Interviewer: The target is a DUF4248 domain-containing protein from Parabacteroides.

Target sequence: MKPTTYSMKELSAMYFPHSSIRSAGVQLKRWFVYNKPLMQALTDAGYYNGQKILTPKQVTLVFDYLGEP

Starting nanobody sequence: QVKLQESGGGLVQPGGSLRLSCASSVPITIFKAIGWYRQAPGKQRELVAGIVRGQGPNYADSVKGRFTISRDDAKNTVFLQMNSLTTEDTAVYYCNALEFAGGVGSEYWGQGTQVTVSS

A model of the two together, with the target as the first chain:
Amino acid sequence: MKPTTYSMKELSAMYFPHSSIRSAGVQLKRWFVYNKPLMQALTDAGYYNGQKILTPKQVTLVFDYLGEP
Amino acid sequence: QVKLQESGGGLVQPGGSLRLSCASSVPITIFKAIGWYRQAPGKQRELVAGIVRGQGPNYADSVKGRFTISRDDAKNTVFLQMNSLTTEDTAVYYCNALEFAGGVGSEYWGQGTQVTVSS
Repeated sequence: MKPTTYSMKELSAMYFPHSSIRSAGVQLKRWFVYNKPLMQALTDAGYYNGQKILTPKQVTLVFDYLGEP
Repeated sequence: QVKLQESGGGLVQPGGSLRLSCASSVPITIFKAIGWYRQAPGKQRELVAGIVRGQGPNYADSVKGRFTISRDDAKNTVFLQMNSLTTEDTAVYYCNALEFAGGVGSEYWGQGTQVTVSS
């Protein structure tokens, strides 16, 4: 796996390609709220509410917990 | 054509208990996450409790120790046991499920069941 940045919009569209951009973003954030270990790992890696672009470490964490799209 | 149907809502006195049920038209084992949201008048919908596959339950801080989420896979049903209710728990409660299949997510909502905590 290559370290890569993605925006929250990009990740949301990858996971929820049949949703509007706004709906996809809401759905991905719900997954974060449901997934406490992922949310803790993201926070430990510097994630904050309202962050628009995830670091490569944060993207790797999302893929590890949710699976790659 | 996934359908989620809530039941068990109603009117209850403060300090009382209710148990909500969410029946699914498909096996709930297919969902990566399933749980409960609520929406009080004039407020945004908020997560109350949820279960992620392979992990334990998660709760909003406001309900920890009072509410318990559980599931019965054989009956395709998720439950929310609500104890020590207060007027602040008055809301429409919604069942929600997330399915990720082949890297594609789908979200499902029930129609909601009203819970009213009043003297």

Every structure and binding outcome here comes from prediction, with nothing measured.

The first step is G35E+E107Y, numbering sequentially along the chain. What happens?

Designer: Predicted affinity stays about level. The edits put a charge in the binder's CDR1 and trade one for an aromatic ring in CDR3, but neither version docks reliably, so there are no contacts to compare. The starting design remains the parent sequence.

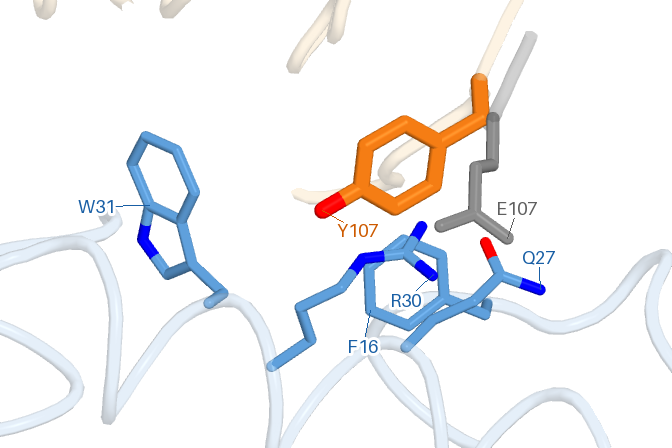
E107Y near Phe16, Gln27, Arg30 and Trp31, with the old side chain in gray, the new one in orange and target residues in blue. Dashes in these pictures mark polar contacts in a single prediction; a bond that most other predictions lack is treated as absent in the text.

Interviewer: What about G105A, in CDR3?

Designer: It ranks lower and is not kept. Alanine adds a methyl group and restricts the backbone, but with the docking still uncertain, no contact explains the decline.

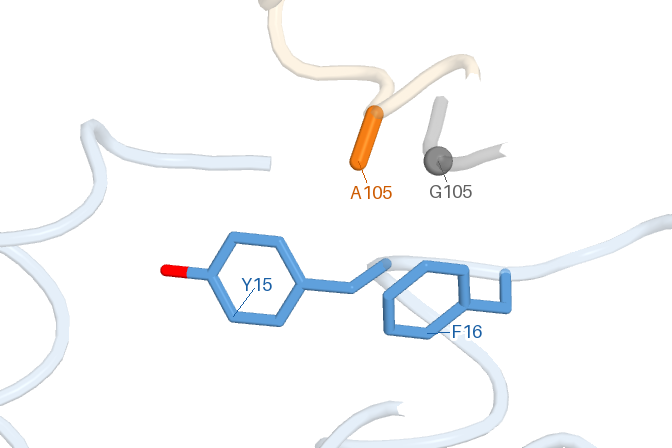
G105A beside the target's Tyr15 and Phe16.

Interviewer: And G50I, in CDR2?

Designer: That is predicted to diminish binding. A branched hydrophobic side chain appears where the binder had none. It may not fit, though neither version has a pose firm enough to tell.

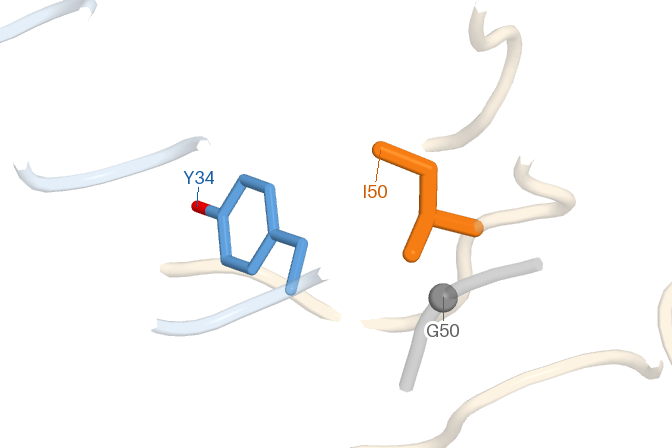
G50I beside the target's Tyr34.

Interviewer: Back in CDR1, how does G35Y fare?

Designer: Predicted affinity falls. Tyrosine is far bulkier than glycine, and the binder still finds no dependable placement, so the cause is unclear. The parent sequence is unchanged.

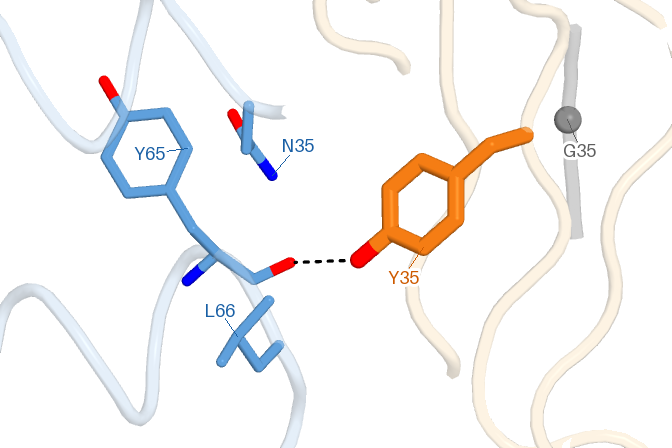
G35Y with the target's Asn35, Tyr65 and Leu66, the old binder overlaid on the new pose.

Interviewer: The next step pairs CDR3 edits, L98Y+S106D.

Designer: The pair ranks lower and is dropped. It brings a ring bearing a hydroxyl and a negative charge into the loop. The docking remains unresolved, and I cannot separate their effects.

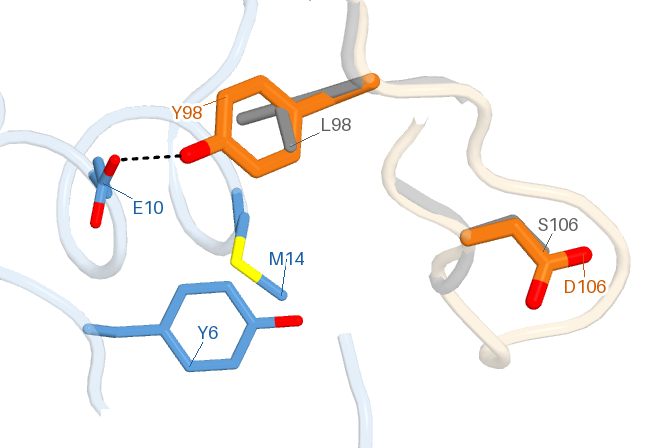
L98Y+S106D with the target's Tyr6, Glu10 and Met14, the old binder overlaid on the new pose.

Interviewer: What does L98F do by itself?

Designer: It is predicted to boost binding greatly, and it becomes the parent sequence. With leucine there was no trustworthy pose. Now the binder's Phe98 nestles among the target's Phe16, Gln27, Arg30, Trp31 and Tyr34. A flat, nonpolar ring plausibly suits these aromatic neighbors better than a branched chain does. The tyrosine variant may have suffered from burying its hydroxyl, but it also carried S106D, so that is uncertain.

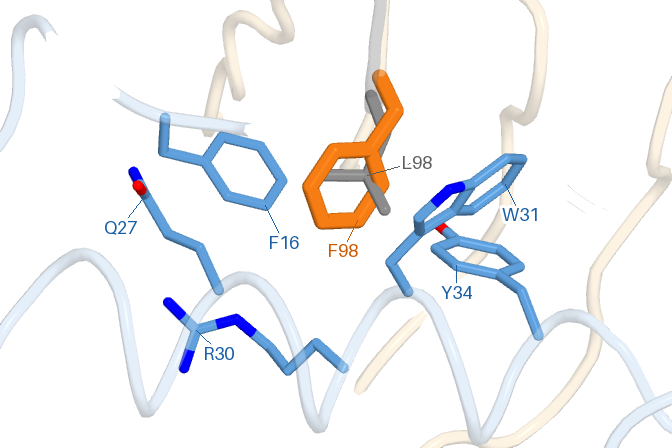
L98F among the target's Phe16, Gln27, Arg30, Trp31 and Tyr34.

Interviewer: From there, what comes of G105P+E107D?

Designer: Predicted affinity falls steeply, and the pose is no longer reliable. In the parent sequence, Gly105 forms a backbone hydrogen bond with the backbone of the target's Tyr15. The binder's Glu107 lies against the target's Gln27, hydrogen bonds to it and makes a salt bridge with Arg30. Proline lacks an amide hydrogen and constrains the loop, while aspartate keeps the charge but shortens its reach. Either could be responsible, and neither is kept.

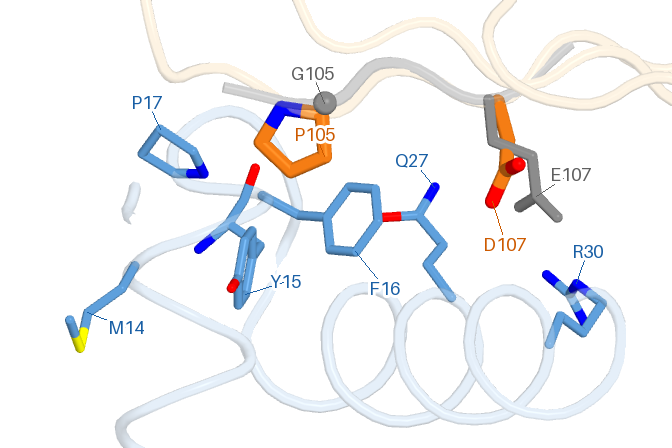
G105P+E107D with the target's Met14, Tyr15, Phe16, Pro17, Gln27 and Arg30, the variant overlaid on the earlier pose.

Interviewer: And G56S+G105A?

Designer: This ranks much higher and is carried forward with Phe98 as the parent sequence. The binder's Ala105 keeps the backbone bond to the target's Tyr15 and adds nonpolar contact with Tyr15, Phe16 and Trp31. Position 56, in CDR2, has no consistent target contact as either glycine or serine.

The surroundings adjust too. The binder's framework Tyr37 gains a hydrogen bond to the backbone of the target's Arg30, and its Val52 meets the target's Asn35. The binder's Phe100 trades the target's Phe16 for Tyr15, and its Ala33 leaves the target's Trp31. The methyl may fill a small hollow, but G105A alone ranked lower in the starting design, so the gain could depend on Phe98, Ser56 or both.

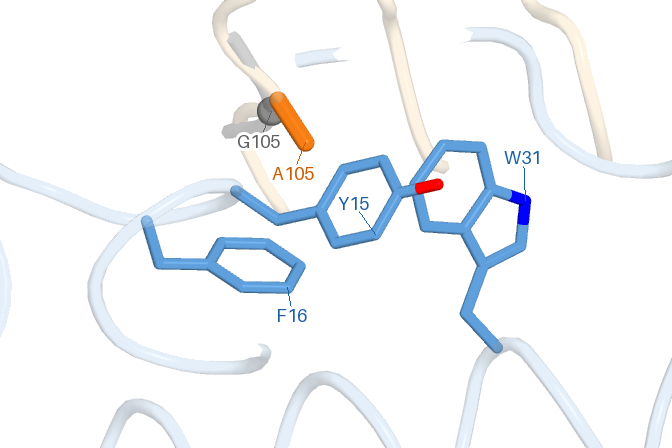
G105A against the target's Tyr15, Phe16 and Trp31.

Interviewer: What happens with A33F, in CDR1?

Designer: It is predicted to impair binding severely. The binder's Ala33 rests against the target's Tyr34, and with phenylalanine there the docking becomes uncertain. I infer that the space accommodates a methyl but not a ring, so alanine stays.

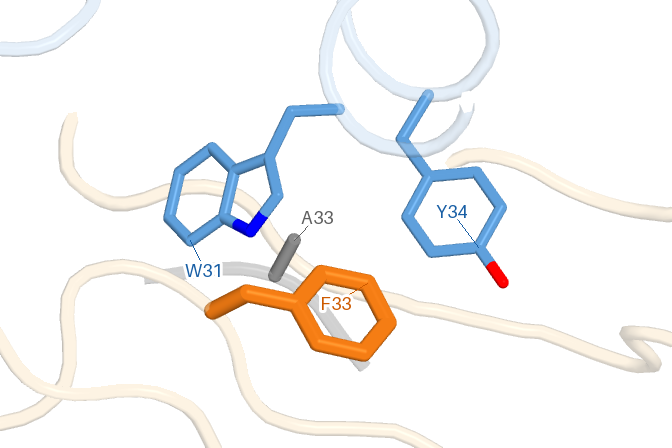
A33F near the target's Trp31 and Tyr34.

Interviewer: How about Q55E+A105M?

Designer: That ranks far lower. The binder's Gln55, in CDR2, hydrogen bonds to the target's Asn35 and leans on Pro37, whereas glutamate loses the bond and only grazes Pro37. The binder's Met105 keeps the same partners as alanine. Elsewhere, the binder's Ala33 regains the target's Trp31, but its Tyr37, Phe98 and Phe100 lose their links to the target's Arg30 backbone, Gln27 and Trp31, respectively. This step cannot apportion the loss between the edits, and both are discarded.

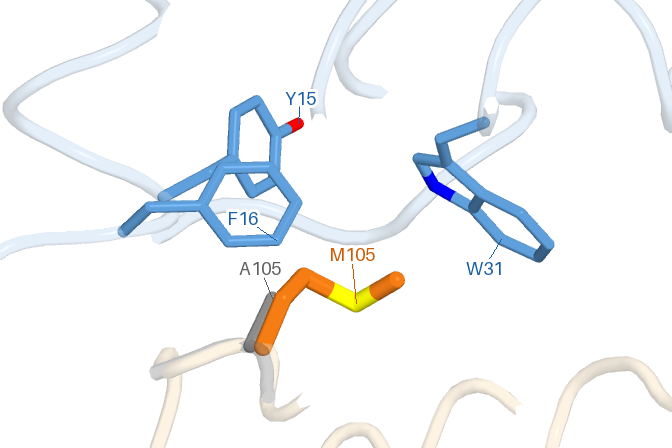
A105M against the target's Tyr15, Phe16 and Trp31.

Interviewer: What does A105E give?

Designer: A large fall in predicted affinity, with no dependable pose. Alanine's methyl sits against the target's Tyr15, Phe16 and Trp31. Glutamate would bring both length and charge into that aromatic patch, where shedding its surrounding water is probably costly.

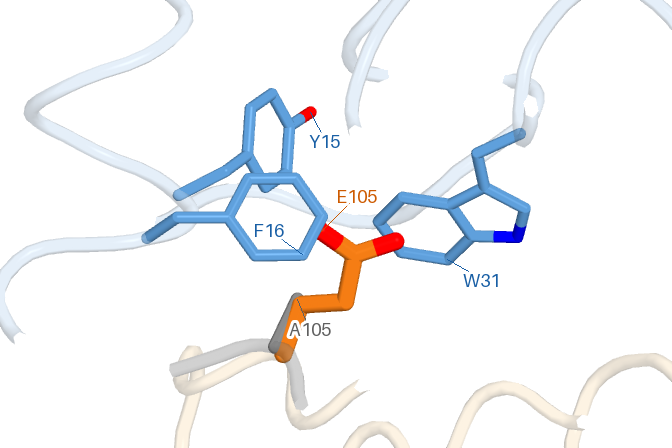
A105E with the target's Tyr15, Phe16 and Trp31, the variant overlaid on the earlier pose.

Interviewer: Next door in CDR3, what about V104Q?

Designer: It ranks about the same. Glutamine keeps valine's contact with the target's Pro17 and adds a hydrogen bond to His18. That bond may merely replace bonds to water, which would explain the lack of net gain. The parent sequence keeps valine.

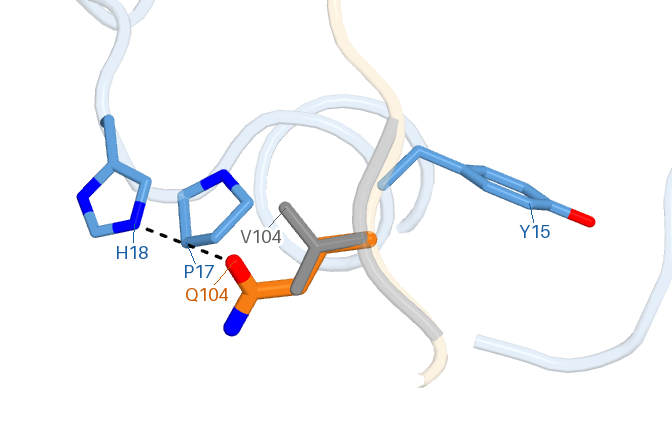
V104Q near the target's Tyr15, Pro17 and His18.

Interviewer: And Q55I?

Designer: This edit is predicted to diminish binding sharply. Isoleucine cannot make glutamine's hydrogen bond to the target's Asn35, and it only brushes Asn35 and Pro37. The binder's Glu107 also loses its hydrogen bond to the target's Gln27. Since glutamate lost the Asn35 bond too, the neutral amide, which can donate as well as accept, seems to be what suits this spot.

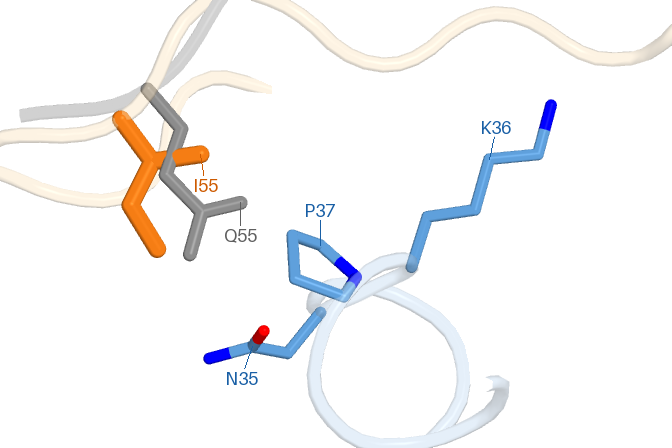
Q55I near the target's Asn35, Lys36 and Pro37.

Interviewer: How does S106K compare with the parent sequence?

Designer: It ranks lower. At this CDR3 position, serine and lysine alike make only glancing contact with the target's Phe16. The added length and charge gain no partner, but the contacts do not explain the decline.

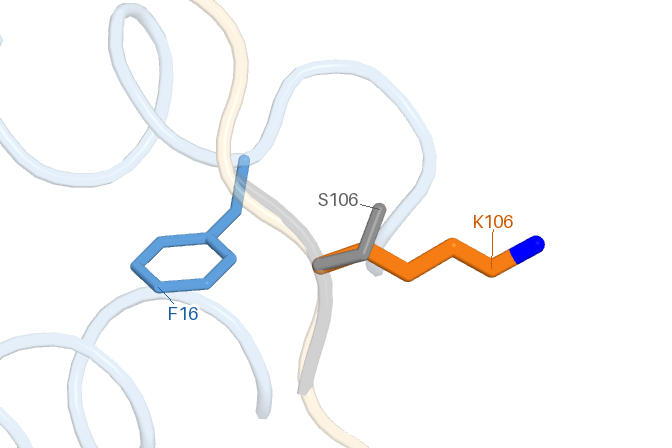
S106K beside the target's Phe16.

Interviewer: What about A105M on its own?

Designer: Predicted affinity falls a long way, so this edit needs no help from Q55E to cause a large loss. Methionine retains the backbone bond to the target's Tyr15 and the contacts with Tyr15, Phe16 and Trp31. Yet the binder's Tyr37, Phe98 and Phe100 lose the same links as in the paired step, while its Ala33 and Val52 meet the target's Trp31. The longer side chain probably nudges the interface out of its best fit.

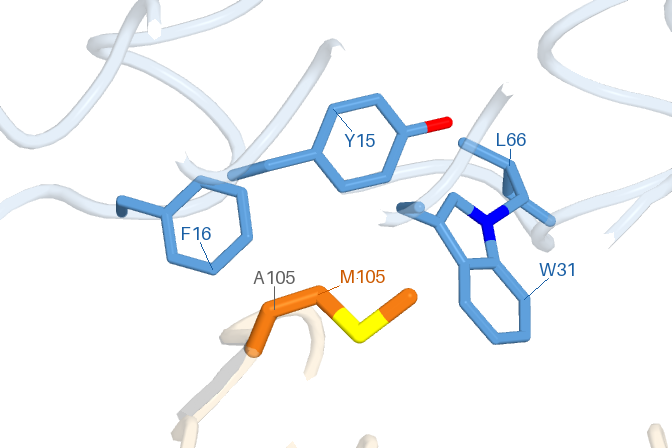
A105M with the target's Tyr15, Phe16, Trp31 and Leu66.

Interviewer: The next step is G103L, also in CDR3.

Designer: It is predicted to impair binding heavily. The binder's Gly103 skims the target's Met14, Tyr15, Glu68 and Pro69, while leucine presses against Glu68 and Pro69. The binder's Ala33 and Val52 pick up the target's Trp31, but its Tyr37, Val52 and Phe100 let go of the target's Arg30 backbone, Asn35 and Gly67, respectively. The loop may need glycine's compactness or flexibility more than the extra contact.

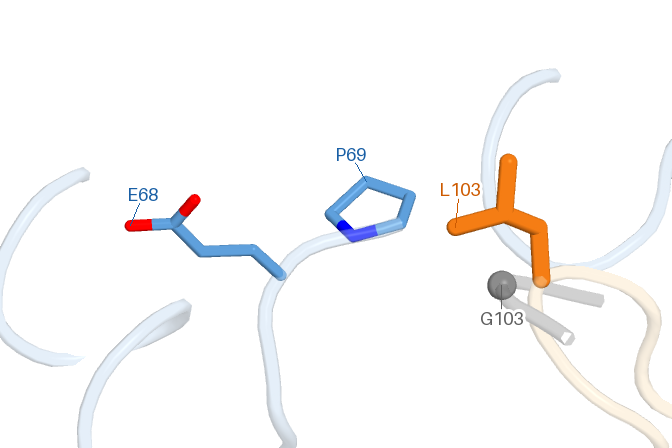
G103L beside the target's Glu68 and Pro69.

Interviewer: What is the result for S106E?

Designer: Predicted affinity falls. Where serine only grazed the target's Phe16, glutamate reaches His18 with a hydrogen bond, but the binder's Val52 loses contact with the target's Asn35. With lysine also ranking lower, a small neutral residue appears preferable to either charge, so serine remains.

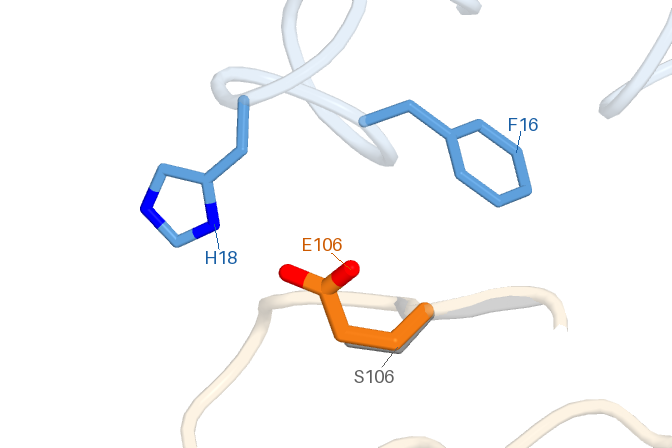
S106E near the target's Phe16 and His18.

Interviewer: And G103N+A105V together?

Designer: They rank much lower. The binder's Asn103 replaces glycine's light touch with firmer contact along the target's Gly67, Glu68 and Pro69, including a hydrogen bond to the Glu68 backbone. The binder's Val105 keeps the target's Tyr15 and Phe16, backbone bond included, but loses Trp31.

The binder's Ala33 and Val52 again meet the target's Trp31, and its Phe100 reaches the target's Leu66. Meanwhile its Phe98 slips from the target's Gln27 and Arg30, and its Tyr37 loses the Arg30 backbone bond. Added bulk at either position could cause this shift, and neither edit is retained.

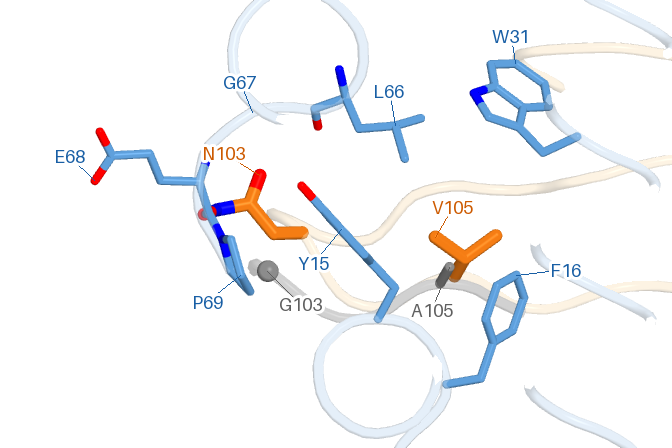
G103N+A105V with the target's Tyr15, Phe16, Trp31, Leu66, Gly67, Glu68 and Pro69.

Interviewer: What does G50V do?

Designer: It is predicted to diminish binding greatly. The binder's Gly50 lies just within reach of the target's Tyr34, and valine leaves no reliable pose. Isoleucine also ranked lower here, so a branched side chain probably crowds the space that the tyrosine needs.

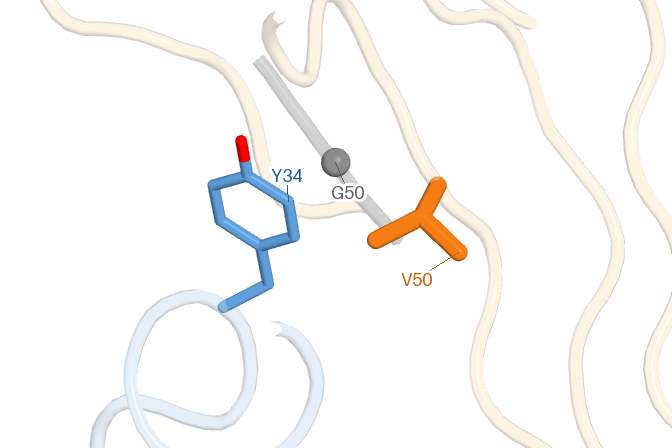
G50V beside the target's Tyr34.

Interviewer: Which design is best overall?

Designer: The one carrying G56S+L98F+G105A. It ranks far higher than the start, and its interface is predicted with confidence.

Final nanobody sequence: QVKLQESGGGLVQPGGSLRLSCASSVPITIFKAIGWYRQAPGKQRELVAGIVRGQSPNYADSVKGRFTISRDDAKNTVFLQMNSLTTEDTAVYYCNAFEFAGGVASEYWGQGTQVTVSS

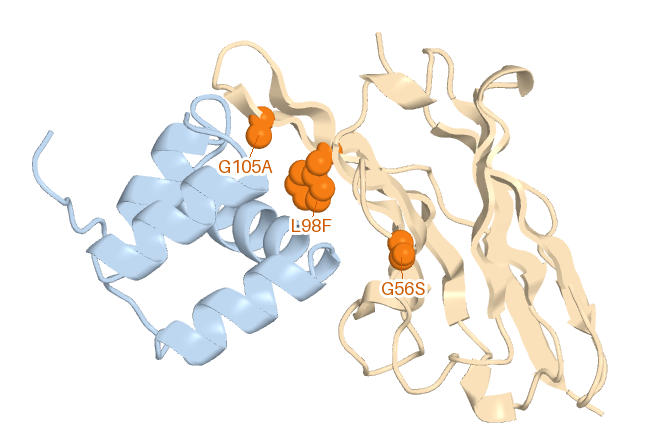
The whole final complex, with the target in pale blue, the binder in pale orange and side chains that differ from the start as orange spheres.

Interviewer: So what does this target want from a binder?

Designer: The predictions favor a snug fit around its aromatic residues. On the binder, that means a nonpolar ring at 98, set among the target's Phe16, Trp31 and Tyr34, with Phe100 covering the target's Tyr15, Trp31 and chain end. With Phe98 and Ser56 present, position 105 does best as alanine, its backbone bonded to the target's Tyr15.

The target's helical Tyr34 is another focus. The binder's Ala33, Tyr37, Leu47 and Val52 surround it, while its Gly35, Asn58 and Asn96 form hydrogen bonds with it. Further polar support comes from an amide at binder position 55 for the target's Asn35, and a long acidic side chain at 107 for the target's Gln27 and Arg30.

The predictions favor keeping binder positions 33, 35, 50, 103 and 105 small, and avoiding charge at 105 and 106. They give no reward for a new hydrogen bond alone, and they disfavor added bulk that disturbs the surrounding fit, especially where the binder's Tyr37 meets the target's Arg30 backbone.